# Interface mutations in a minibinder against a bacterial SH3 domain protein

The target was a bacterial SH3 domain protein from Acetobacteraceae.

Target sequence: MKFSHRAAILAVITCSISHPAFALHRTPMRALDGYRCMALDAPERVMMDFRHPIRLQSEPRDDAPSIAPALAVLPVVTDAPPTNGYVRSMTLTLRPGWVSARWLKPYDAVHPGMTCTPYVMNDGKLGFVFGRATQ

Starting binder sequence: EEEEDEKAAAILTDEVLKKYGLTKEEAKEFFKAGVKAAEKATGDLEIARKHVKYAFVAIRQDPDSKDFKEVVKELKEALAEAKQ

Here is the predicted structure of the unmutated complex.
């Protein structure tokens, strides 16, 4: 039990279960109303093309500065159309950013039977709660 | 599984590992531990592996990220504590 909880930090970036300093105490605090989980679903060749990374940007345009790389799961505003092919999302520290919609799909479309809800965690950072959509 | 873990951990190049003060063995341990935690959260091993793989891709894309440097520092501390 010693290793698994403390080494789970990388998974928290993607799955929001624990923080290293509080490895066993990271809990969902508040759901992010107006956001839904989107999954990054690009072909391997696109994901591994480090010359053209999929990223969050400061503005909804191709030449905007990068503020963070995209992760496997992103919170995306639900009630706005894309601007110039970009959708509103946020970083792990809840900084607003724009990400290309080209490789994003609803989480449950990529992972049928799974639910995903974006949250602010008790450490003030972005996280997600996953579940199953059955029964 | 061990072969898949090694391939995914190798996403972190020697240059990235040096920036974070990580060995290849530590990166493999990080990947395995991340998969266990992601599997607990999602209930699915294959989904978990994909999530952690994409996190490694993200770190390689932006190895100077303040957020990622903080996360990796915390992981290194956790691994060092676990070895005691």
């Amino acid at each position: 039990m010693k290793f698994s909880h403390r080494a789970a930090i990388l998974a928290v970036i993607t799955c929001s279960i624990s923080h290293p300093a509080f490895a066993l105490h990271r809990t969902p605090m508040r759901a992010l109303d107006g956001y839904r989980c989107m999954a990054l679903d690009a072909p391997e060749r696109v994901m591994m093309d480090f010359r053209h990374p999929i990223r969050l940007q400061s503005e909804p345009r191709d030449d905007a500065p990068s503020i963070a790389p995209a992760l496997a799961v992103l919170p995306v505003v639900t009630d706005a159309p894309p601007t110039n092919g970009y959708v509103r999302s946020m970083t792990l520290t809840l900084r607003p950013g724009w990400v290309s919609a080209r490789w994003l799909k609803p989480y449950d479309a990529v992972h049928p039977g799974m639910t995903c809800t974006p949250y602010v965690m008790n450490d003030g950072k972005l996280g997600f709660v996953f579940g199953r959509a059955t029964q | 599984e061990e072969e898949e873990d090694e391939k995914a951990a190798a996403i972190l190049t020697d240059e990235v590992l040096k920036k974070y003060g990580l060995t290849k063995e530590e990166a493999k341990e990080f990947f395995k531990a991340g998969v266990k935690a992601a599997e607990k959260a999602t209930g699915d091993l294959e989904i978990a592996r994909k999530h952690v793989k994409y996190a490694f891709v993200a770190i390689r894309q932006d190895p100077d990220s303040k957020d990622f440097k903080e996360v990796v520092k915390e992981l290194k501390e956790a691994l060092a504590e676990a070895k005691q």

All structures and binding effects described here were computed, and none was measured experimentally.

## The surface around target Phe50 and Pro69

The first variant, F56L+S65N, changed binder Phe56 in helix 4 and Ser65 in the following loop, neither of which had a stable contact with the target. It was predicted to bind better than the starting design and became the reference, the design on which subsequent variants were built. Leu56 stayed off the interface, while Asn65 brushed target Ile67, Ala68 and Pro69. The longer amide side chain may have helped the loop reach this strand, although the binder also shifted and the two mutations were not separated.

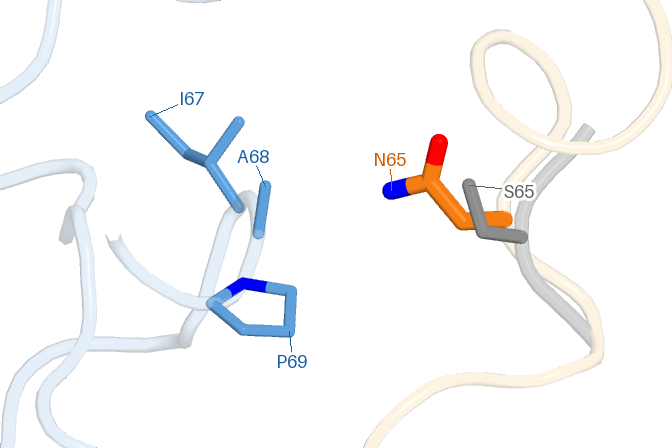
S65N, with the old side chain in gray, the new one in orange and target Ile67, Ala68 and Pro69 in blue. Each close-up shows one of several predicted models, with close polar atoms joined by dashes; the text counts only contacts that most of the models share.

R60F replaced a helix 4 arginine that lay against target Phe50. The result was a large predicted loss, and Arg60 was retained. Phe60 still met Phe50, but the binder moved, losing hydrogen bonds from its Tyr54 to target Glu44 and from its Gln61 to the backbone of target Asp49. A rigid ring may have fitted here only at the expense of neighbouring interactions.

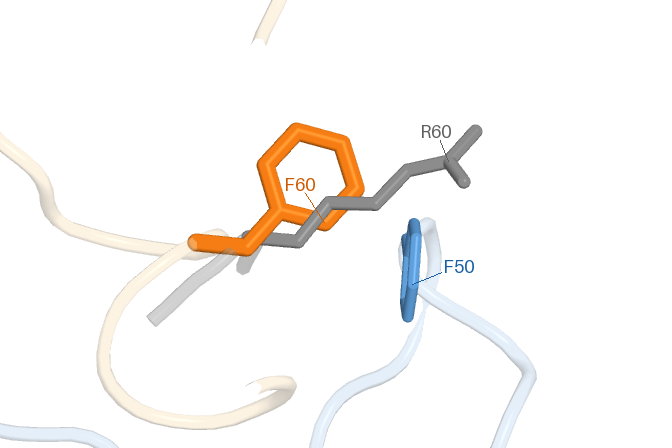
R60F beside target Phe50.

In helix 5, F68M altered a phenylalanine that rested on target Pro69 and Leu92. This mutation was expected to help and was carried forward. Met68 kept only the Pro69 contact, and in the adjusted pose binder His51 reached target Phe130 and binder Tyr54 reached target Leu40. A flexible hydrophobic side chain probably let the helices settle more comfortably than the ring had.

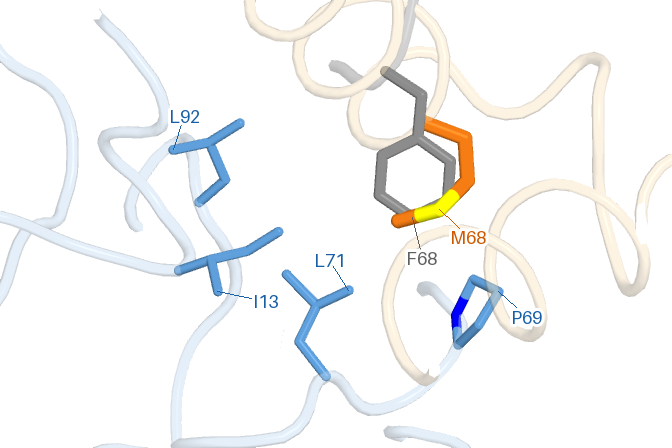
F68M among target Ile13, Pro69, Leu71 and Leu92.

## Helices 4 and 5 and their connecting loop

Y54R+E74M changed binder Tyr54, which contacted target Leu40, Met47 and Ala72, and binder Glu74, which grazed target Arg26 and Leu92. The pair gave a predicted gain and entered the reference. Arg54 lay against target Leu40, Leu71 and Ala72 and formed hydrogen bonds to the backbone of Met47 and Ala70, while Met74 settled on target Leu92. Arginine offers both an aliphatic stem and a hydrogen-bonding tip, and methionine suits a leucine neighbour, so either mutation could have contributed.

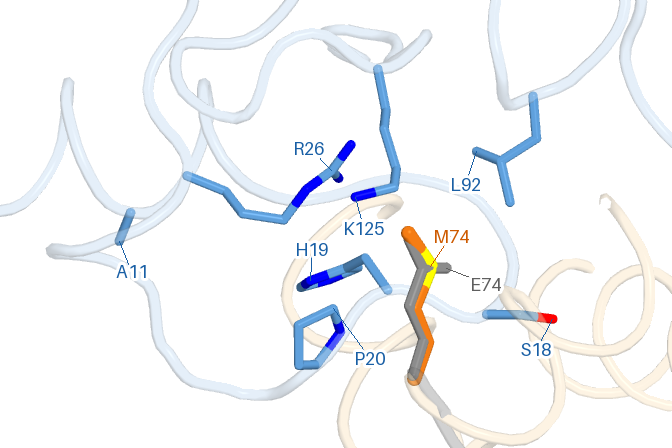
E74M with nearby target residues, including Arg26, Leu92 and Lys125.

The binder's loop residue Asp62, which touched target Pro69, was mutated in D62I. The variant was predicted to bind far worse and was set aside. Ile62 spread over target Ser66, Ala68 and Pro69, but binder Gln61 lost Pro69 and binder Val57 lost target Met48. The branched side chain apparently gained its local contacts by displacing helix 4.

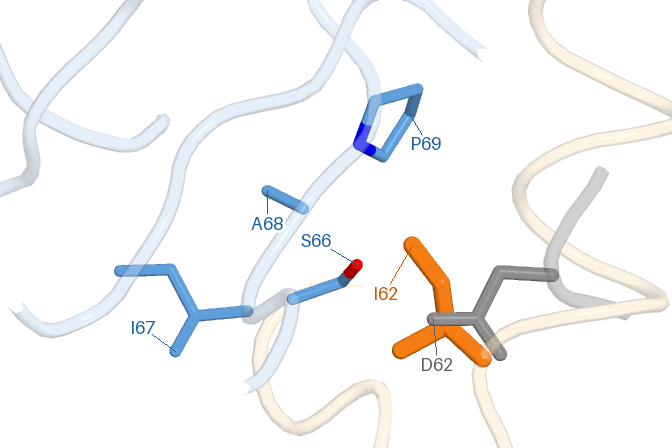
D62I against target Ser66, Ile67, Ala68 and Pro69.

D67E+E81A lengthened binder Asp67, which hydrogen-bonded to the target loop from Thr91 to Thr93 and formed a salt bridge with Arg95, and shortened the non-contacting Glu81. Predicted binding was essentially unchanged, so the reference stood. Glu67 preserved the hydrogen bonds and touched target Ala68 but lacked the salt bridge. The carboxylate's hold on the loop may therefore have mattered more than its pairing with Arg95.

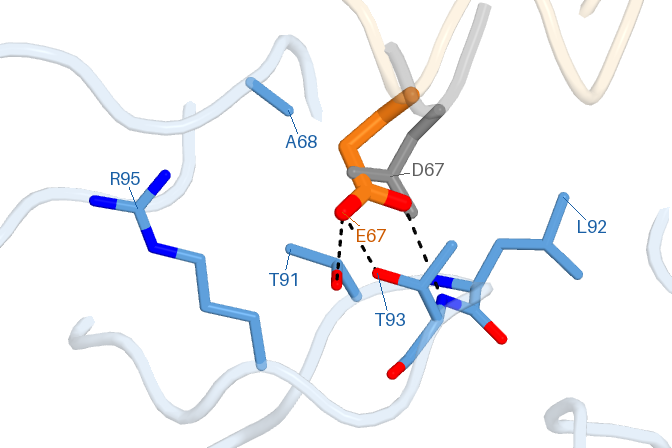
D67E with target Ala68, Thr91, Leu92, Thr93 and Arg95.

R60P+E77D combined a change at binder Arg60, the partner of target Phe50, with one at Glu77, which had no regular partner. The combination was expected to hurt and was not kept. Pro60 still touched Phe50 and Asp77 remained free, but binder Val57 and Ala58 lost target Phe50 and Pro69, respectively. Proline lacks a backbone amide hydrogen and may have distorted the end of helix 4, though its effect was not isolated.

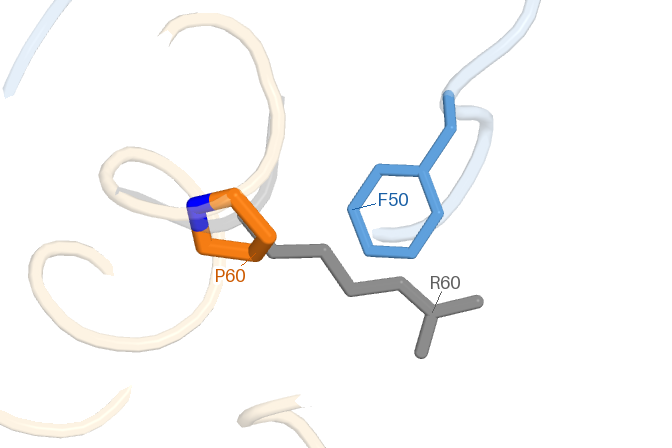
R60P next to target Phe50.

## Helices 3 and 4, from target Phe130 to Phe50

In A41E+R60N, the binder residues replaced were Ala41 of helix 3, in marginal contact with target Cys15, Ser16 and Phe130, and Arg60, on target Phe50. No appreciable change in binding was predicted, and neither mutation was adopted. Glu41 only skimmed Phe130, and Asn60 made no lasting contact. Unless the two effects cancelled, packing between position 60 and Phe50 was dispensable.

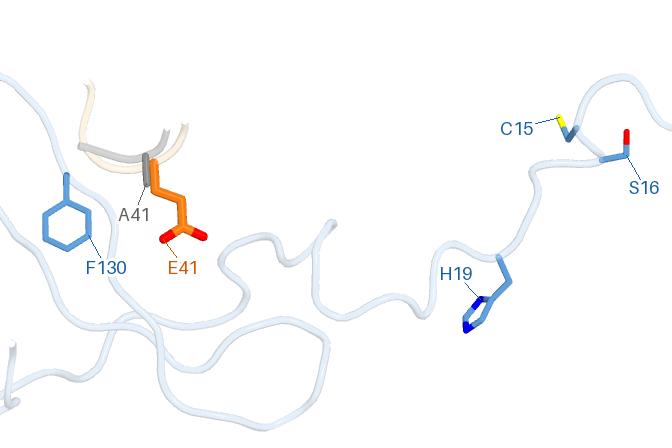
A41E near target Cys15, Ser16, His19 and Phe130.

L56F restored the original phenylalanine in place of binder Leu56, which did not engage the target. The variant was predicted to bind about as well as the reference, which kept its leucine. Phe56 likewise found no partner. This indifference suggested that S65N had supplied the earlier predicted gain, although the reversion was made in a different background.

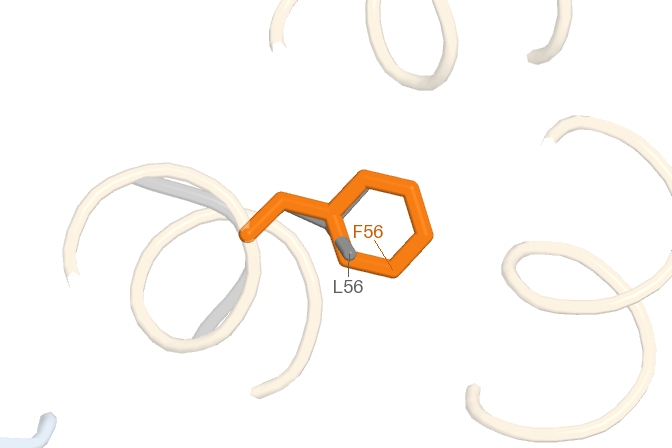
L56F, with no target residue close enough to be drawn.

R54M+R60D removed binder Arg54, which bonded to the backbone of target Met47 and Ala70, together with Arg60 beside target Phe50. A predicted loss followed, and both arginines stayed. Met54 contacted target Leu40, Met47 and Ala72 without the hydrogen bonds, and Asp60 scarcely reached Phe50. The cost could have come from either site; aspartate is a poor helix former and may also have been unwelcome near target Asp49.

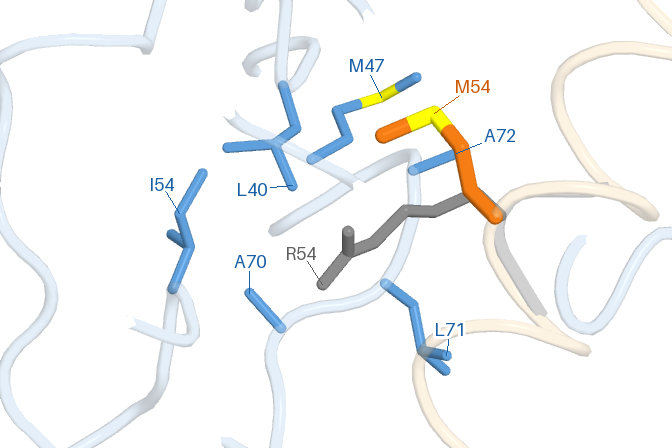
R54M among target Leu40, Met47, Ile54, Ala70, Leu71 and Ala72.

A38E+L75F enlarged binder Ala38 in helix 3 and Leu75 in helix 5, both without persistent target contacts. The pair was expected neither to help nor to hurt, and was left out. Glu38 made only glancing contact with target Phe130 and Phe75 made none, so both probably lay too far from the target to add much.

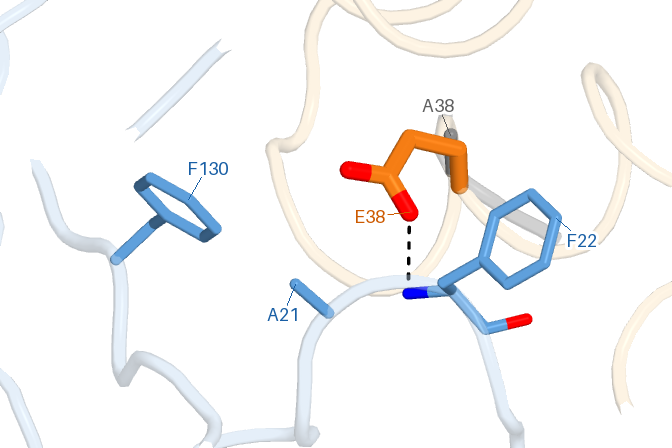
A38E near target Ala21, Phe22 and Phe130.

Binder Gln61 sat against target Phe50, Pro53 and Pro69, and Q61L made it nonpolar. Predicted binding stayed level, and glutamine was retained. Leu61 touched the same residues, while binder Arg54 gained a hydrogen bond to the backbone of target Ile54. The site appeared to depend more on being filled by a side chain of this size than on polarity.

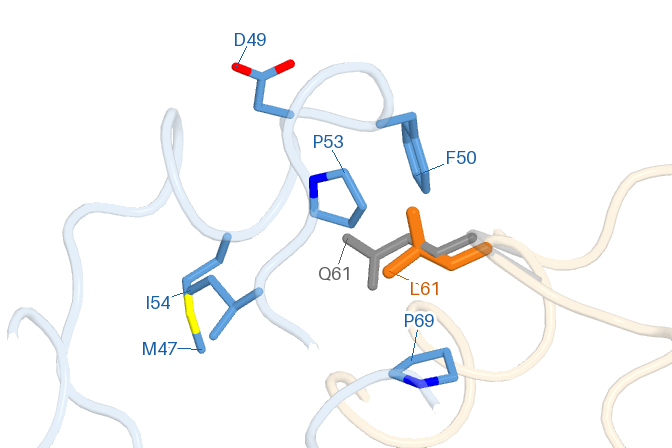
Q61L with surrounding target residues, including Phe50, Pro53 and Pro69.

## The surface around target Ala72, Tyr107 and His111

A41L+I47W added bulk at binder Ala41, which lightly touched target Cys15, Ser16 and Phe130, and at Ile47, which lay on target His111 and Met114. Binding was predicted to be much worse, and the variant was discarded. Leu41 met Phe130, and Trp47 contacted target Ala72, Val110 and His111. Meanwhile, binder Thr42 left Phe130, and binder His51 lost target Val73 and its hydrogen bond to Tyr107. One or both larger residues probably pushed this end of the binder out of register.

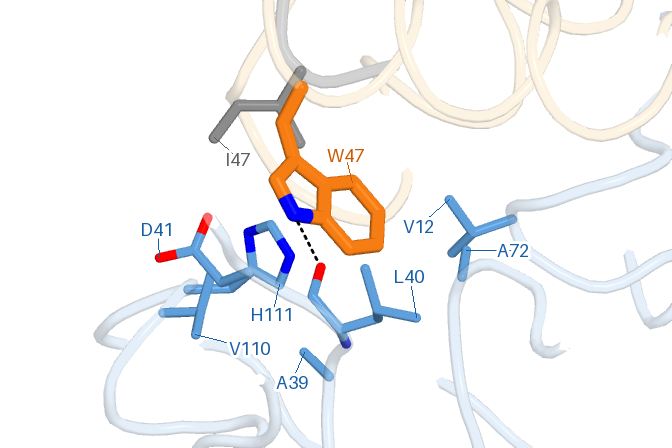
I47W, with the old binder laid onto the new pose, near target residues including Ala72, Val110 and His111.

R54L changed only binder Arg54, with its packing against target Leu40, Leu71 and Ala72 and its hydrogen bonds to the target backbone. The predicted effect was neutral, leaving the reference as it was. Leu54 contacted target Met47 and Ala72, while binder Ile11 gained target Met48 and Phe50, and binder Lys53 also reached Met48. The arginine's hydrogen bonds thus seemed replaceable, perhaps because packing elsewhere compensated.

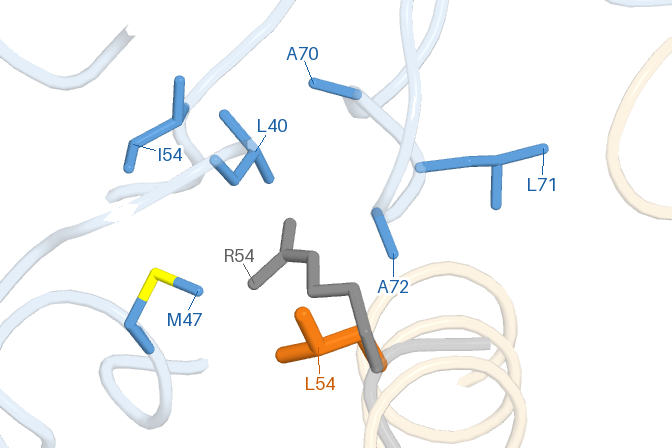
R54L amid target Leu40, Met47, Ile54, Ala70, Leu71 and Ala72.

H51Y+V71W replaced binder His51, which nestled among target Ala72, Val73, Tyr107 and Phe130 and hydrogen-bonded to Tyr107, and binder Val71, which just reached target Leu71 and Leu92. This variant was rejected with a large predicted loss. Tyr51 kept Ala72 and Val73 but bonded to target His111 instead, and Trp71 lay on Leu92. Binder Thr42 again lost Phe130, and binder Arg54 lost target Leu40. Tyrosine may have been too long for the histidine's site, although the tryptophan could also have moved the binder.

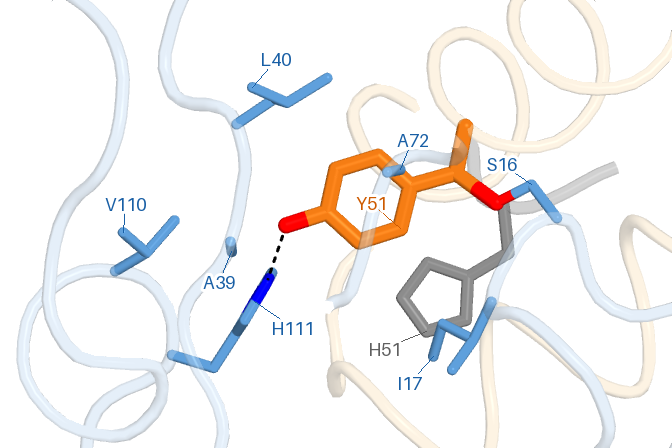
H51Y with neighbouring target residues, including Leu40, Ala72, Val110 and His111.

## The flanks at target Phe50 and Phe130

R60T put a small polar residue where binder Arg60 had leaned on target Phe50. The variant was predicted to bind much like the reference and did not replace it. Thr60 maintained the contact, although binder Val57 lost Phe50 and binder Gln61 lost target Pro69. Neither the length nor the charge of arginine appeared necessary here.

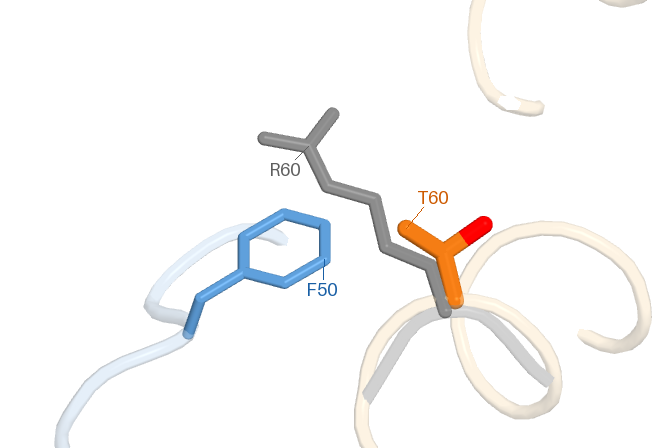
R60T alongside target Phe50.

A41I+E77F introduced hydrophobic residues at binder Ala41, loosely adjacent to target Cys15, Ser16 and Phe130, and at the non-contacting Glu77. Together they were expected to hurt considerably and were not carried forward. Ile41 pressed against Phe130, and Phe77 reached target Ala23 and Leu24. The pose held and contacts were added, so the contacts did not explain the result.

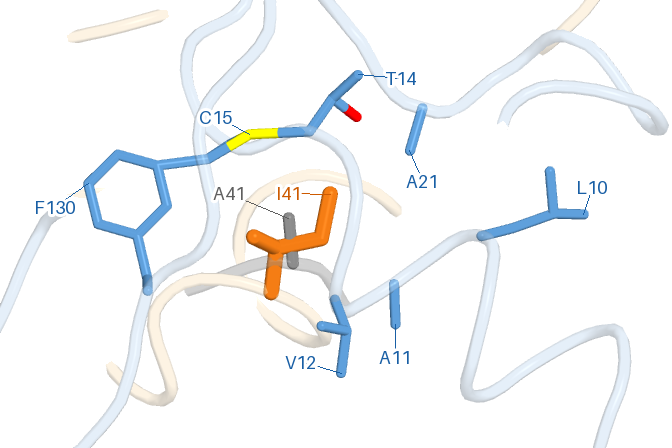
A41I near target residues including Cys15, Ala21 and Phe130.

A38P+R60H mutated binder Ala38, which had no stable target partner, and Arg60, the neighbour of target Phe50. The predicted loss was large, and the reference was kept. Pro38 remained off the target and His60 touched Phe50, but binder Thr42 parted from target Phe130 and binder His51 from target Tyr107. Proline may have bent helix 3, or the ring at position 60 may have disturbed the pose as phenylalanine seemed to.

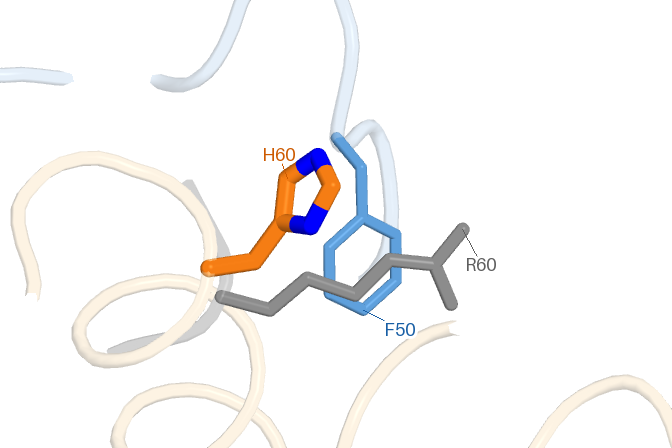
R60H facing target Phe50.

## What the target favored in a binder

The best design carried F56L+S65N+F68M+Y54R+E74M and was predicted to bind far better than the starting design, with a confidently modelled interface.

Final binder sequence: EEEEDEKAAAILTDEVLKKYGLTKEEAKEFFKAGVKAAEKATGDLEIARKHVKRALVAIRQDPDNKDMKEVVKMLKEALAEAKQ

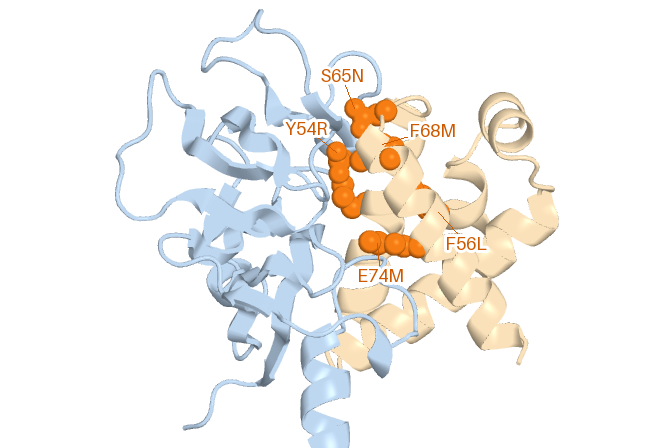
The whole final complex, with the target in pale blue, the binder in pale orange and side chains that differ from the start as orange spheres.

The predictions favored an interface centred on binder helix 4. At one end, Ile47 covered target His111 and Met114, His51 hydrogen-bonded to target Tyr107, and Thr42 of helix 3 rested on target Phe130. Position 54 accepted arginine or leucine against target Ala72. At the other end, binder Val57, Ala58, Gln61 and Asp62 covered the target's Phe50 and Pro69 surface, with leucine an equal alternative at 61 and threonine at 60.

Beyond that helix, the predictions favored methionine over phenylalanine at binder position 68, the only gain isolated by a single mutation. Either aspartate or glutamate at 67 served to hold the target loop from Thr91 to Thr93. Binder Asn65, which in the best design hydrogen-bonded to the backbone of target Ile67, and Met74, on target Leu92, each belonged to a favorable pair.

The clearest choices to avoid were phenylalanine at binder position 60 and isoleucine at 62. Paired mutations also argued, less directly, against helical prolines, aspartate or histidine at 60, large aliphatic residues at 41 and bulkier aromatics at 47, 51 and 71. Overall, the predictions favored side chains that fitted while preserving the neighbouring contacts, and added hydrophobic bulk often coincided with a predicted loss even when it touched more of the target.